Substitutions in an antibody Fv against Bacillus YjcQ

The target is the YjcQ protein from an unclassified Bacillus: MFKEKLQLAILKEIKTGNKNFTRQKLQFSPTLLSEIIFDLVKNRLIADADFYRDGKYDLSTAELTLIGERYLHDHSDILCDYKGLSSINDWLKIDIKRG

The starting Fv, with VH and VL each numbered sequentially, is: VH: QVQLQQSGPELVKPGASVKISCKASGYTVTNDRANWVKQRPGQGLEWIGRINFDNDIINYSEKFKGKATLTADKSSSTAYMHLSSLTSVDSAVYFCARRMKRSGGPERGDYWGQGTSVTVSS VL: DILLTQSPAILSVSPGERVSLSCRASQSVVVDLHWYQQRTNGSPRPLIKYAKYLESGIPSRFSGSGSGTDFTLNINSVESEDIADYFCQQTLIAIRTFGAGTKLELK

Co-folded model of the target and the binder:
């Protein structure tokens, strides 16, 4: 599923220290990206993310929880072709076309 | 062990300003963020604001905008809070609280300084 | 801002009693709710992070539960050293807030 692939990619980026996601960089709607980040917090996959009244967020101190680490590990096969944020749009488009 | 050392007590006159420091020392140096908390005698805890050492994001409680100014020095692992135009309601103990992670360690710890007493006397 | 309401304000207990302290949020804080202990003249001491995870060095008689708007701190057998003020804090939104606290005292 597109959303699950995006969640896993974002988790991997947070784990490796890349925490500066913007709509302009990722070419996703701001609503989708914010919703994904909020769901990661809600499901306790990450901790120490901050939210603001205007729907913005700050991941600079966010980290995976033990639950998040286990989730990423258990689904690591989905990320096997994932090569990072620079190619995330192509990686997600390829999956959408095959789906 | 990580320790947070705050600057010593301040006794000042109304209208003065003070600058409180909070230095992390010991084993691990992480400059991710510092929170400041006010506690008046016999009262609860009030969150003042937070500064992130790694980016330009500073958040203030609305009540403390214009009263408190937060800065940080990464090289010395020190957070600062400047309180301006002091009056008697500013008399309190001010705590520094930092969420820090030891290199290669588990999840972040939550560490608190000893507090800095500020007394504003007429 | 998210208002945290703690109850009761004061709780008088005997050693060995089980106690429960309540913290209610004015809107959901999901699980981003933390508990602190503060003894007289001391700094706040972290007890529980993220509603239910015990901080390092905290005795197992302490536990936390809840999510969303309703949270509880439990002490299953109060000891004299547990006499203190207890505060909850939310960190879901960038503007953090504390509850007013519950004072735990001996009968």
């Amino acid at each position: 599923m597109f959303k699950e692939k995006l969640q896993l990619a974002i988790l991997k980026e947070i784990k490796t220290g890349n925490k500066n996601f913007t709509r302009q960089k990722l070419q996703f709607s701001p609503t989708l990206l914010s919703e994904i980040i909020f769901d990661l917090v809600k499901n306790r996959l990450i901790a120490d993310a901050d939210f603001y009244r205007d729907g913005k967020y700050d991941l600079s101190t966010a980290e995976l929880t033990l639950i998040g680490e286990r989730y990423l590990h258990d689904h690591s096969d989905i990320l096997c072709d994932y090569k990072g944020l620079s190619s995330i749009n192509d990686w997600l488009k390829i999956d959408i076309k095959r789906g | 062990q990580v320790q947070l050392q705050q600057s010593g007590p301040e006794l000042v006159k109304p209208g003065a300003s003070v600058k409180i420091s909070c230095k992390a020392s010991g084993y691990t140096v992480t400059n991710d963020r510092a929170n400041w908390v006010k506690q008046r005698p016999g009262q609860g805890l009030e969150w003042i604001g937070r500064i992130n050492f790694d980016n330009d994001i500073i958040n203030y409680s609305e009540k403390f905008k214009g009263k408190a100014t937060l800065t940080a020095d990464k090289s010395s692992s020190t957070a600062y809070m400047h309180l301006s135009s002091l009056t008697s309601v500013d008399s309190a103990v001010y705590f520094c609280a930092r969420r820090m992670k030891r290199s290669g360690g588990p999840e972040r710890g939550d560490y608190w300084g000893q507090g800095t007493s500020v007394t504003v006397s007429s | 801002d998210i208002l945290l309401t703690q109850s009761p304000a004061i709780l008088s207990v005997s050693p060995g009693e089980r106690v429960s302290l309540s913290c209610r949020a004015s809107q959901s804080v999901v699980v981003d709710l933390h508990w602190y202990q503060q003894r007289t003249n001391g700094s706040p001491r972290p007890l529980i992070k993220y509603a239910k995870y015990l901080e390092s060095g905290i005795p197992s008689r302490f536990s936390g539960s809840g999510s969303g708007t309703d949270f509880t701190l439990n002490i299953n057998s109060v000891e004299s050293e547990d006499i203190a003020d207890y505060f909850c804090q939310q960190t879901l939104i960038a503007i953090r807030t504390f509850g007013a606290g519950t004072k735990l005292e001996l009968k």

All structures and outcomes here are computed predictions, and none has been checked by experiment.

The first trial combines VL Y50→F with VL I93→A, and the pair is predicted to be tolerated, with little change in binding. Phenylalanine still lies against target R44 and A47 but lacks the hydroxyl that hydrogen-bonded to target D48. Alanine hardly reaches target F51, where isoleucine made good contact, and the salt bridge from VL D1 to target R53 also goes. These contacts seem dispensable, but nothing is gained, so the starting Fv remains the working design.

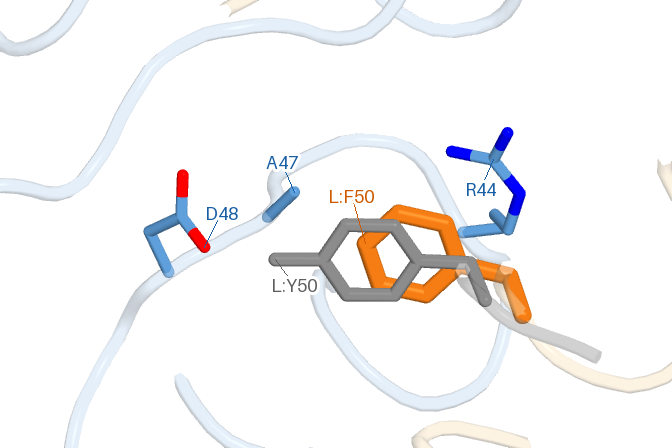
VL Y50→F is shown beside target R44, A47 and D48, with the old side chain gray, the new one orange and the target's residues blue. Each close-up shows one of several predicted models, with close polar atoms joined by dashes; the text follows the consensus of the predictions, so the two can differ.

With VH R108→H and VL I93→V, predicted affinity decreases. The arginine formed salt bridges with target D48 and E63, and the isoleucine rested on target F51. Histidine is shorter and mostly neutral, and valine offers less hydrophobic surface, but the variant cannot be placed reliably on the target, so the cause is unresolved. Neither substitution is kept.

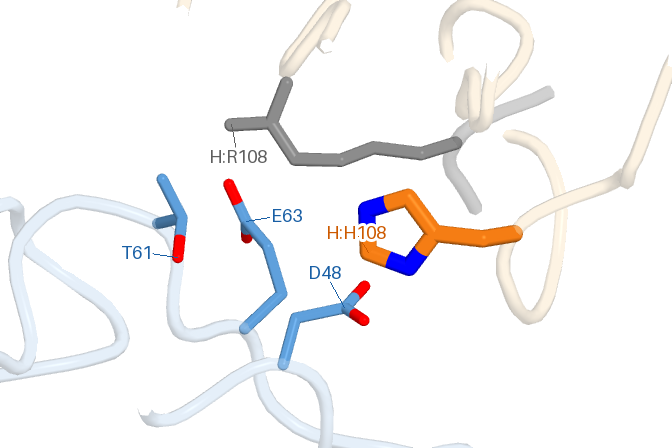
VH R108→H is shown with target D48, T61 and E63.

Pairing VH I57→Y with VL A94→M leaves predicted binding about the same. VH position 57 is peripheral: isoleucine grazes target D58, and tyrosine only adds a glancing contact with target Y52. In CDR-L3, methionine does what alanine did, lying against target D50 and Y52 while its backbone hydrogen-bonds to that of target F51. A main-chain bond needs no particular side chain, which may explain the tolerance. The working design stays as it is.

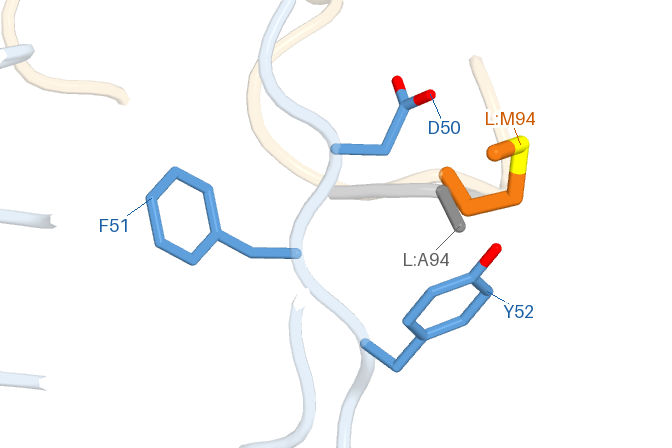
VL A94→M is shown against target D50, F51 and Y52.

Two substitutions in CDR-H3, VH G104→P and VH R108→S, are together predicted to boost binding. Serine gives up the salt bridges to target D48 and E63 and instead hydrogen-bonds to that glutamate through both backbone and side chain. VH N31 now meets target T61 and bonds to its backbone, and VH E107 settles against target T65. Proline, like the glycine before it, makes no lasting contact. It may stiffen the loop while the small serine lets neighbors approach, though their contributions cannot be separated. Both enter the working design.

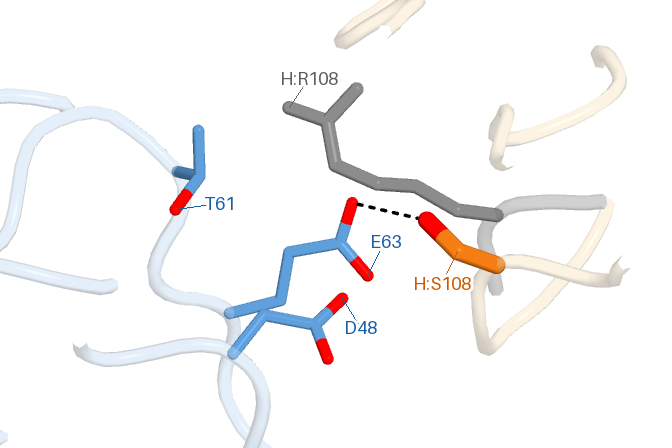
VH R108→S is shown near target D48, T61 and E63.

The trial of VH N31→S with VH R33→L gives a much poorer predicted binder. In CDR-H1, the asparagine hydrogen-bonded to target E63 and the backbone of target T61, while the arginine leaned on that threonine and paired with target D48. No dependable pose emerges for the variant. Serine may be too short to keep those bonds, and leucine cannot balance a carboxylate's charge. Both are dropped.

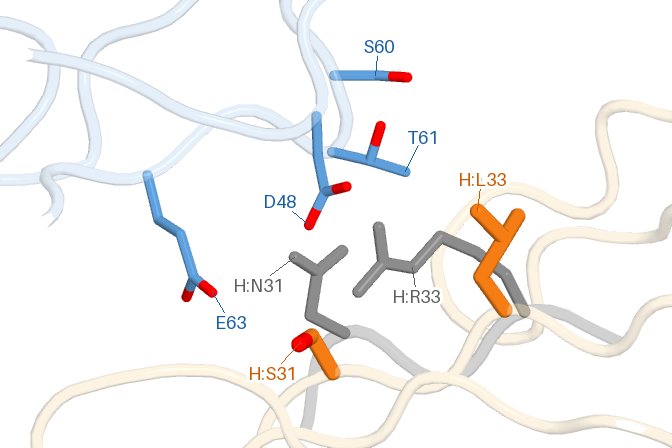
VH R33→L and VH N31→S are shown with target D48, S60, T61 and E63.

Next, VH N31→L and VH R99→Q are predicted to diminish binding sharply. Leucine has none of asparagine's side-chain hydrogen-bonding groups, and glutamine cannot reproduce the salt bridge from VH R99 to target D48. The new contacts are again too uncertain to read, but removing polar partners from this acidic patch is a plausible cause. The working design is unchanged.

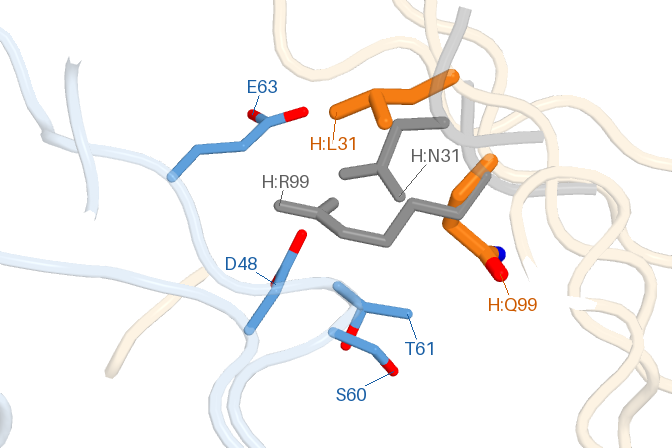
VH N31→L and VH R99→Q are laid onto the earlier design's pose, beside target D48, S60, T61 and E63.

Combining VH R33→M with VL R96→L is predicted to be severely damaging. These arginines formed salt bridges with target D48 and D50, respectively, and both replacements are hydrophobic. Without a trustworthy model of the complex, we can only infer that nonpolar bulk is a poor stand-in for positive charge beside these aspartates. Both arginines stay.

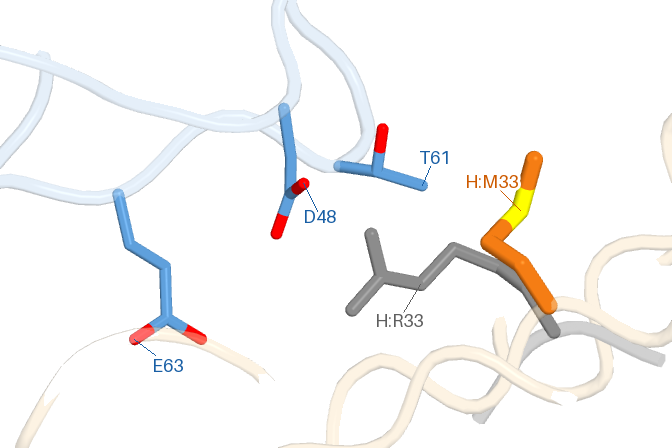
VH R33→M is shown with target D48, T61 and E63.

On its own, VL I93→M increases predicted affinity. Isoleucine rested only on target F51, whereas methionine spans target F51 and Y52. Its longer, unbranched side chain probably fits more easily along the aromatic pair. The hydrogen bond from VL Y50 to target D48 disappears, again suggesting that it is optional. Here the gain belongs to a single substitution, which joins the working design.

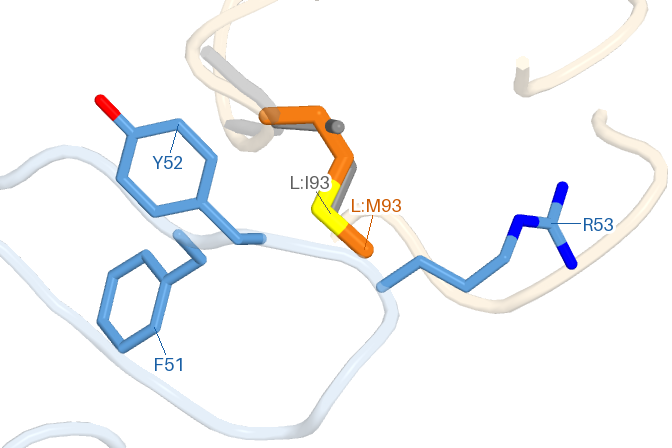
VL I93→M is shown beside target F51, Y52 and R53.

The variant with VL V31→Y and VL A94→I is expected to be a far weaker binder. Tyrosine keeps valine's contact with target R44 and adds target K42, while isoleucine preserves alanine's contacts. VH R33 sits less closely on target D48, and VL Y50 rearranges, gaining hydrogen bonds. These changes do not explain so large a loss, although the added bulk could strain the fit. The pair is set aside.

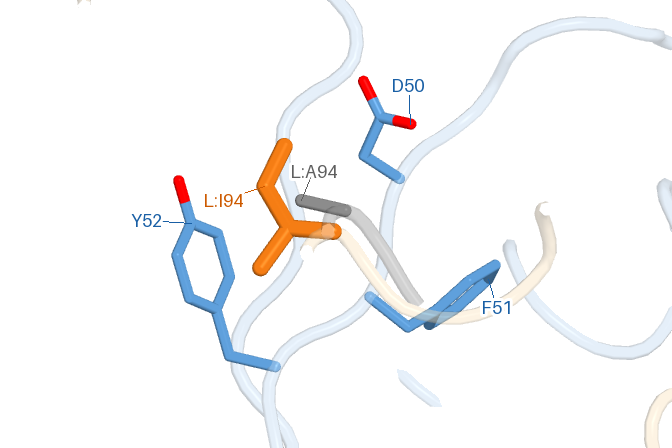
VL A94→I is shown with target D50, F51 and Y52.

When VH S108→G accompanies VL V31→S, predicted affinity decreases steeply. Glycine loses serine's hydrogen bonds to target E63, and the new VL serine only brushes target R44, where valine sat snugly. VH N31 and VH E107 also let go of target T61 and T65. New salt bridges, from VH K101 to target E63 and from VL D1 to target R53, evidently do not compensate. A looser CDR-H3, weaker CDR-L1 packing or both could be responsible, and neither substitution is retained.

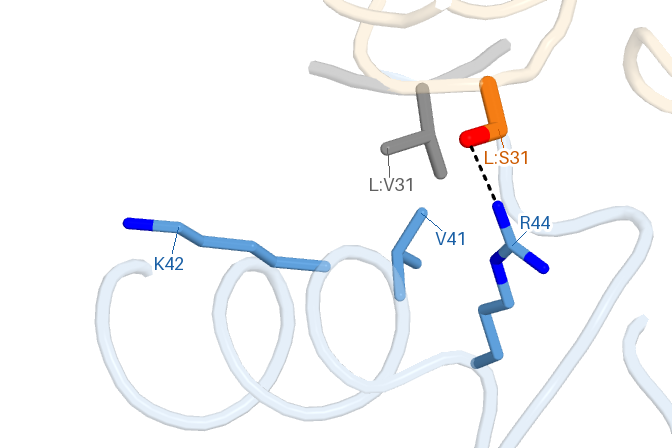
VL V31→S is shown near target V41, K42 and R44.

Together, VH K101→R and VL V30→A are predicted to be advantageous. The contacts offer little explanation: arginine touches target E63 more lightly than lisine did, and alanine lies against target F38 and K42 just as valine did. The pair does preserve positive charge near the glutamate and a small nonpolar group against the target helix. Both are carried forward.

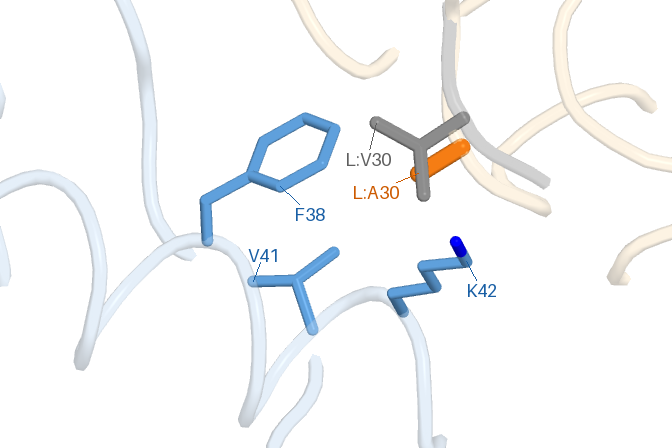
VL V30→A is shown against target F38, V41 and K42.

The trial of VH R50→Y with VL A94→H is predicted to be roughly neutral. Tyrosine replaces the salt bridge to target D50 with a hydrogen bond and close packing, and histidine keeps alanine's contacts while adding a bond to the backbone of target F51. VH R33 picks up target D50, but VH N31 loses its bond to target T61 and VH E107 leaves target T65. Gains and losses appear to cancel, and the working design stands.

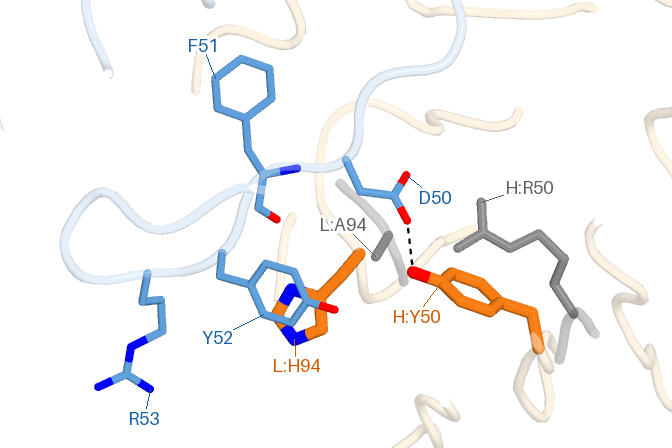
VL A94→H and VH R50→Y are shown with target D50, F51, Y52 and R53.

Introducing VH R50→V and VH R101→Y makes a much poorer predicted binder. Valine has no stable contact where arginine paired with target D50. Tyrosine hydrogen-bonds to target D48 and rests on target E63, but VH R33 and VH R99 lose their close packing on that aspartate. Although VH R33 again picks up target D50, two positive charges have left an acidic surface, and valine cannot supply the polar contact that tyrosine offered at VH position 50. Either substitution could be at fault, and both are discarded.

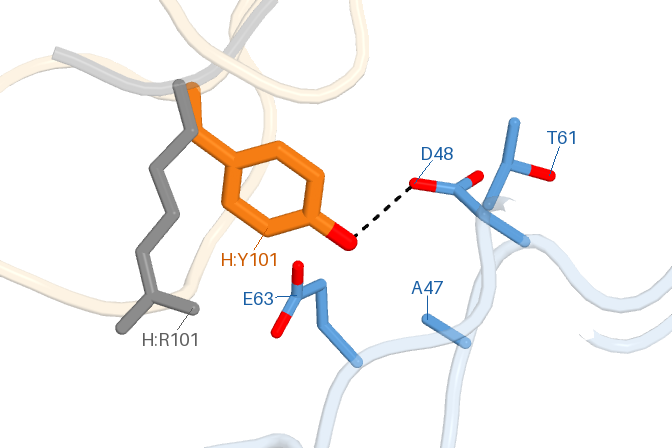
VH R101→Y is shown among target A47, D48, T61 and E63.

With VL Y53→I and VL L92→I, the Fv is expected to be a stronger binder. VL position 53 stays marginal, skimming target R44, and VL I92 keeps leucine's contacts with target F38 and F51, including the backbone bond. VL Y50 shifts from leaning on target R44 to bonding with its backbone and touching target A47. Against that, VL K52 comes close to the like-charged target R44, and VH E107 loses target T65 and L66. The contacts give no clear reason for the gain, but both substitutions enter the working design.

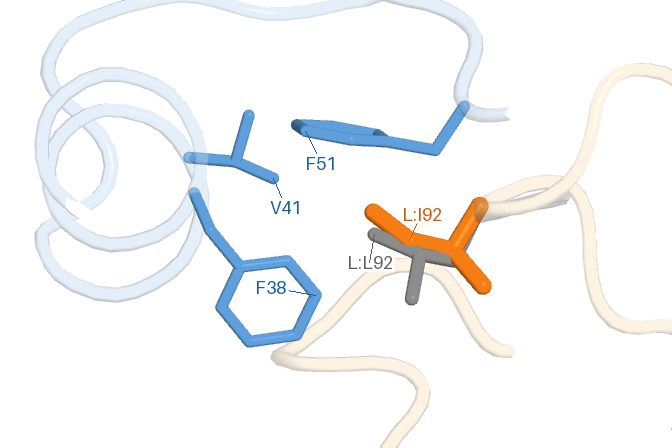
VL L92→I is shown with target F38, V41 and F51.

The single substitution VH N52→D is predicted to be tolerated, without evident benefit. Asparagine only skirts target S60 and T61, and aspartate just reaches the threonine. The new charge finds no partner, and the position seems too loosely engaged for it to matter. The asparagine stays.

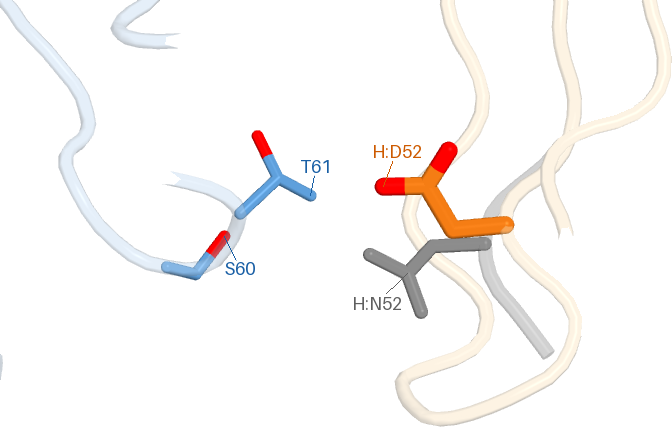
VH N52→D is shown beside target S60 and T61.

Pairing VL D32→Y with VL A94→L is predicted to diminish binding greatly. Aspartate scarcely reached target V41 and A49, whereas tyrosine presses on target V41 and hydrogen-bonds to the backbone there and at target I46. Leucine keeps alanine's contacts. CDR-H3 regains some contacts, but VH N55 and VH N59 lose their hydrogen bonds to target S60 and Y52. Extra bulk in VL may tip CDR-H2 away from the target. The pair is not adopted.

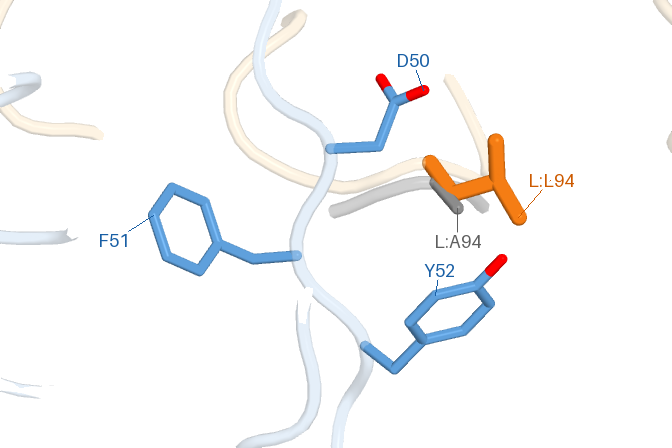
VL A94→L is shown against target D50, F51 and Y52.

The best design overall carries VH K101→R, G104→P and R108→S with VL V30→A, Y53→I, L92→I and I93→M, and it is a far better predicted binder than the starting Fv. Its sequence is: VH: QVQLQQSGPELVKPGASVKISCKASGYTVTNDRANWVKQRPGQGLEWIGRINFDNDIINYSEKFKGKATLTADKSSSTAYMHLSSLTSVDSAVYFCARRMRRSPGPESGDYWGQGTSVTVSS VL: DILLTQSPAILSVSPGERVSLSCRASQSVAVDLHWYQQRTNGSPRPLIKYAKILESGIPSRFSGSGSGTDFTLNINSVESEDIADYFCQQTIMAIRTFGAGTKLELK

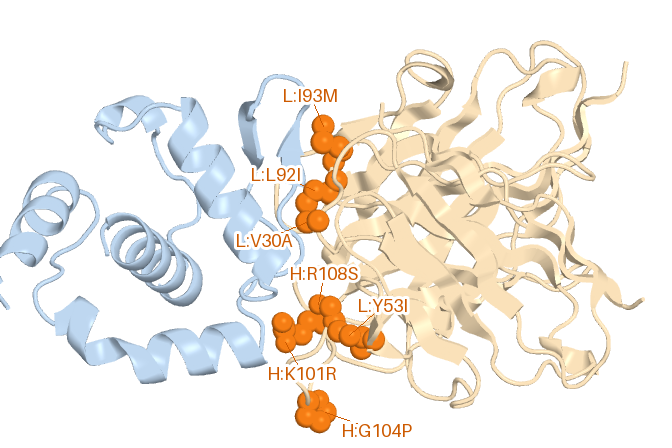
The whole final complex is shown with the target pale blue, the binder pale orange and the side chains that differ from the start as orange spheres.

The predictions favor a binder that meets the target's acidic residues with positive charge: VH R33 and VH R99 at target D48, VH R50 and VL R96 at target D50, and VH R101 at target E63. Around these, VH N31, N55 and N59 supply hydrogen bonds to target T61, S60 and Y52, respectively. Not every arginine is needed, since tyrosine can serve at VH position 50, and serine is favored at VH position 108 alongside VH P104.

The target's aromatic patch calls for aliphatic side chains, with VL A30 and VL I92 on target F38 and a flexible VL M93 across target F51 and Y52. The backbones of VL positions 92 and 94 should remain bonded to that of target F51, with a compact VL V31 against target R44.

What to avoid is less certain, because the evidence comes from paired substitutions. The predictions disfavor aliphatic replacements for the arginines facing target D48 and D50, loss of VH N31 together with a nearby arginine, and trimming VH S108 and VL V31 at once. They also disfavor tyrosine at VL position 31 or 32 combined with a branched side chain at VL position 94, even where that adds contacts.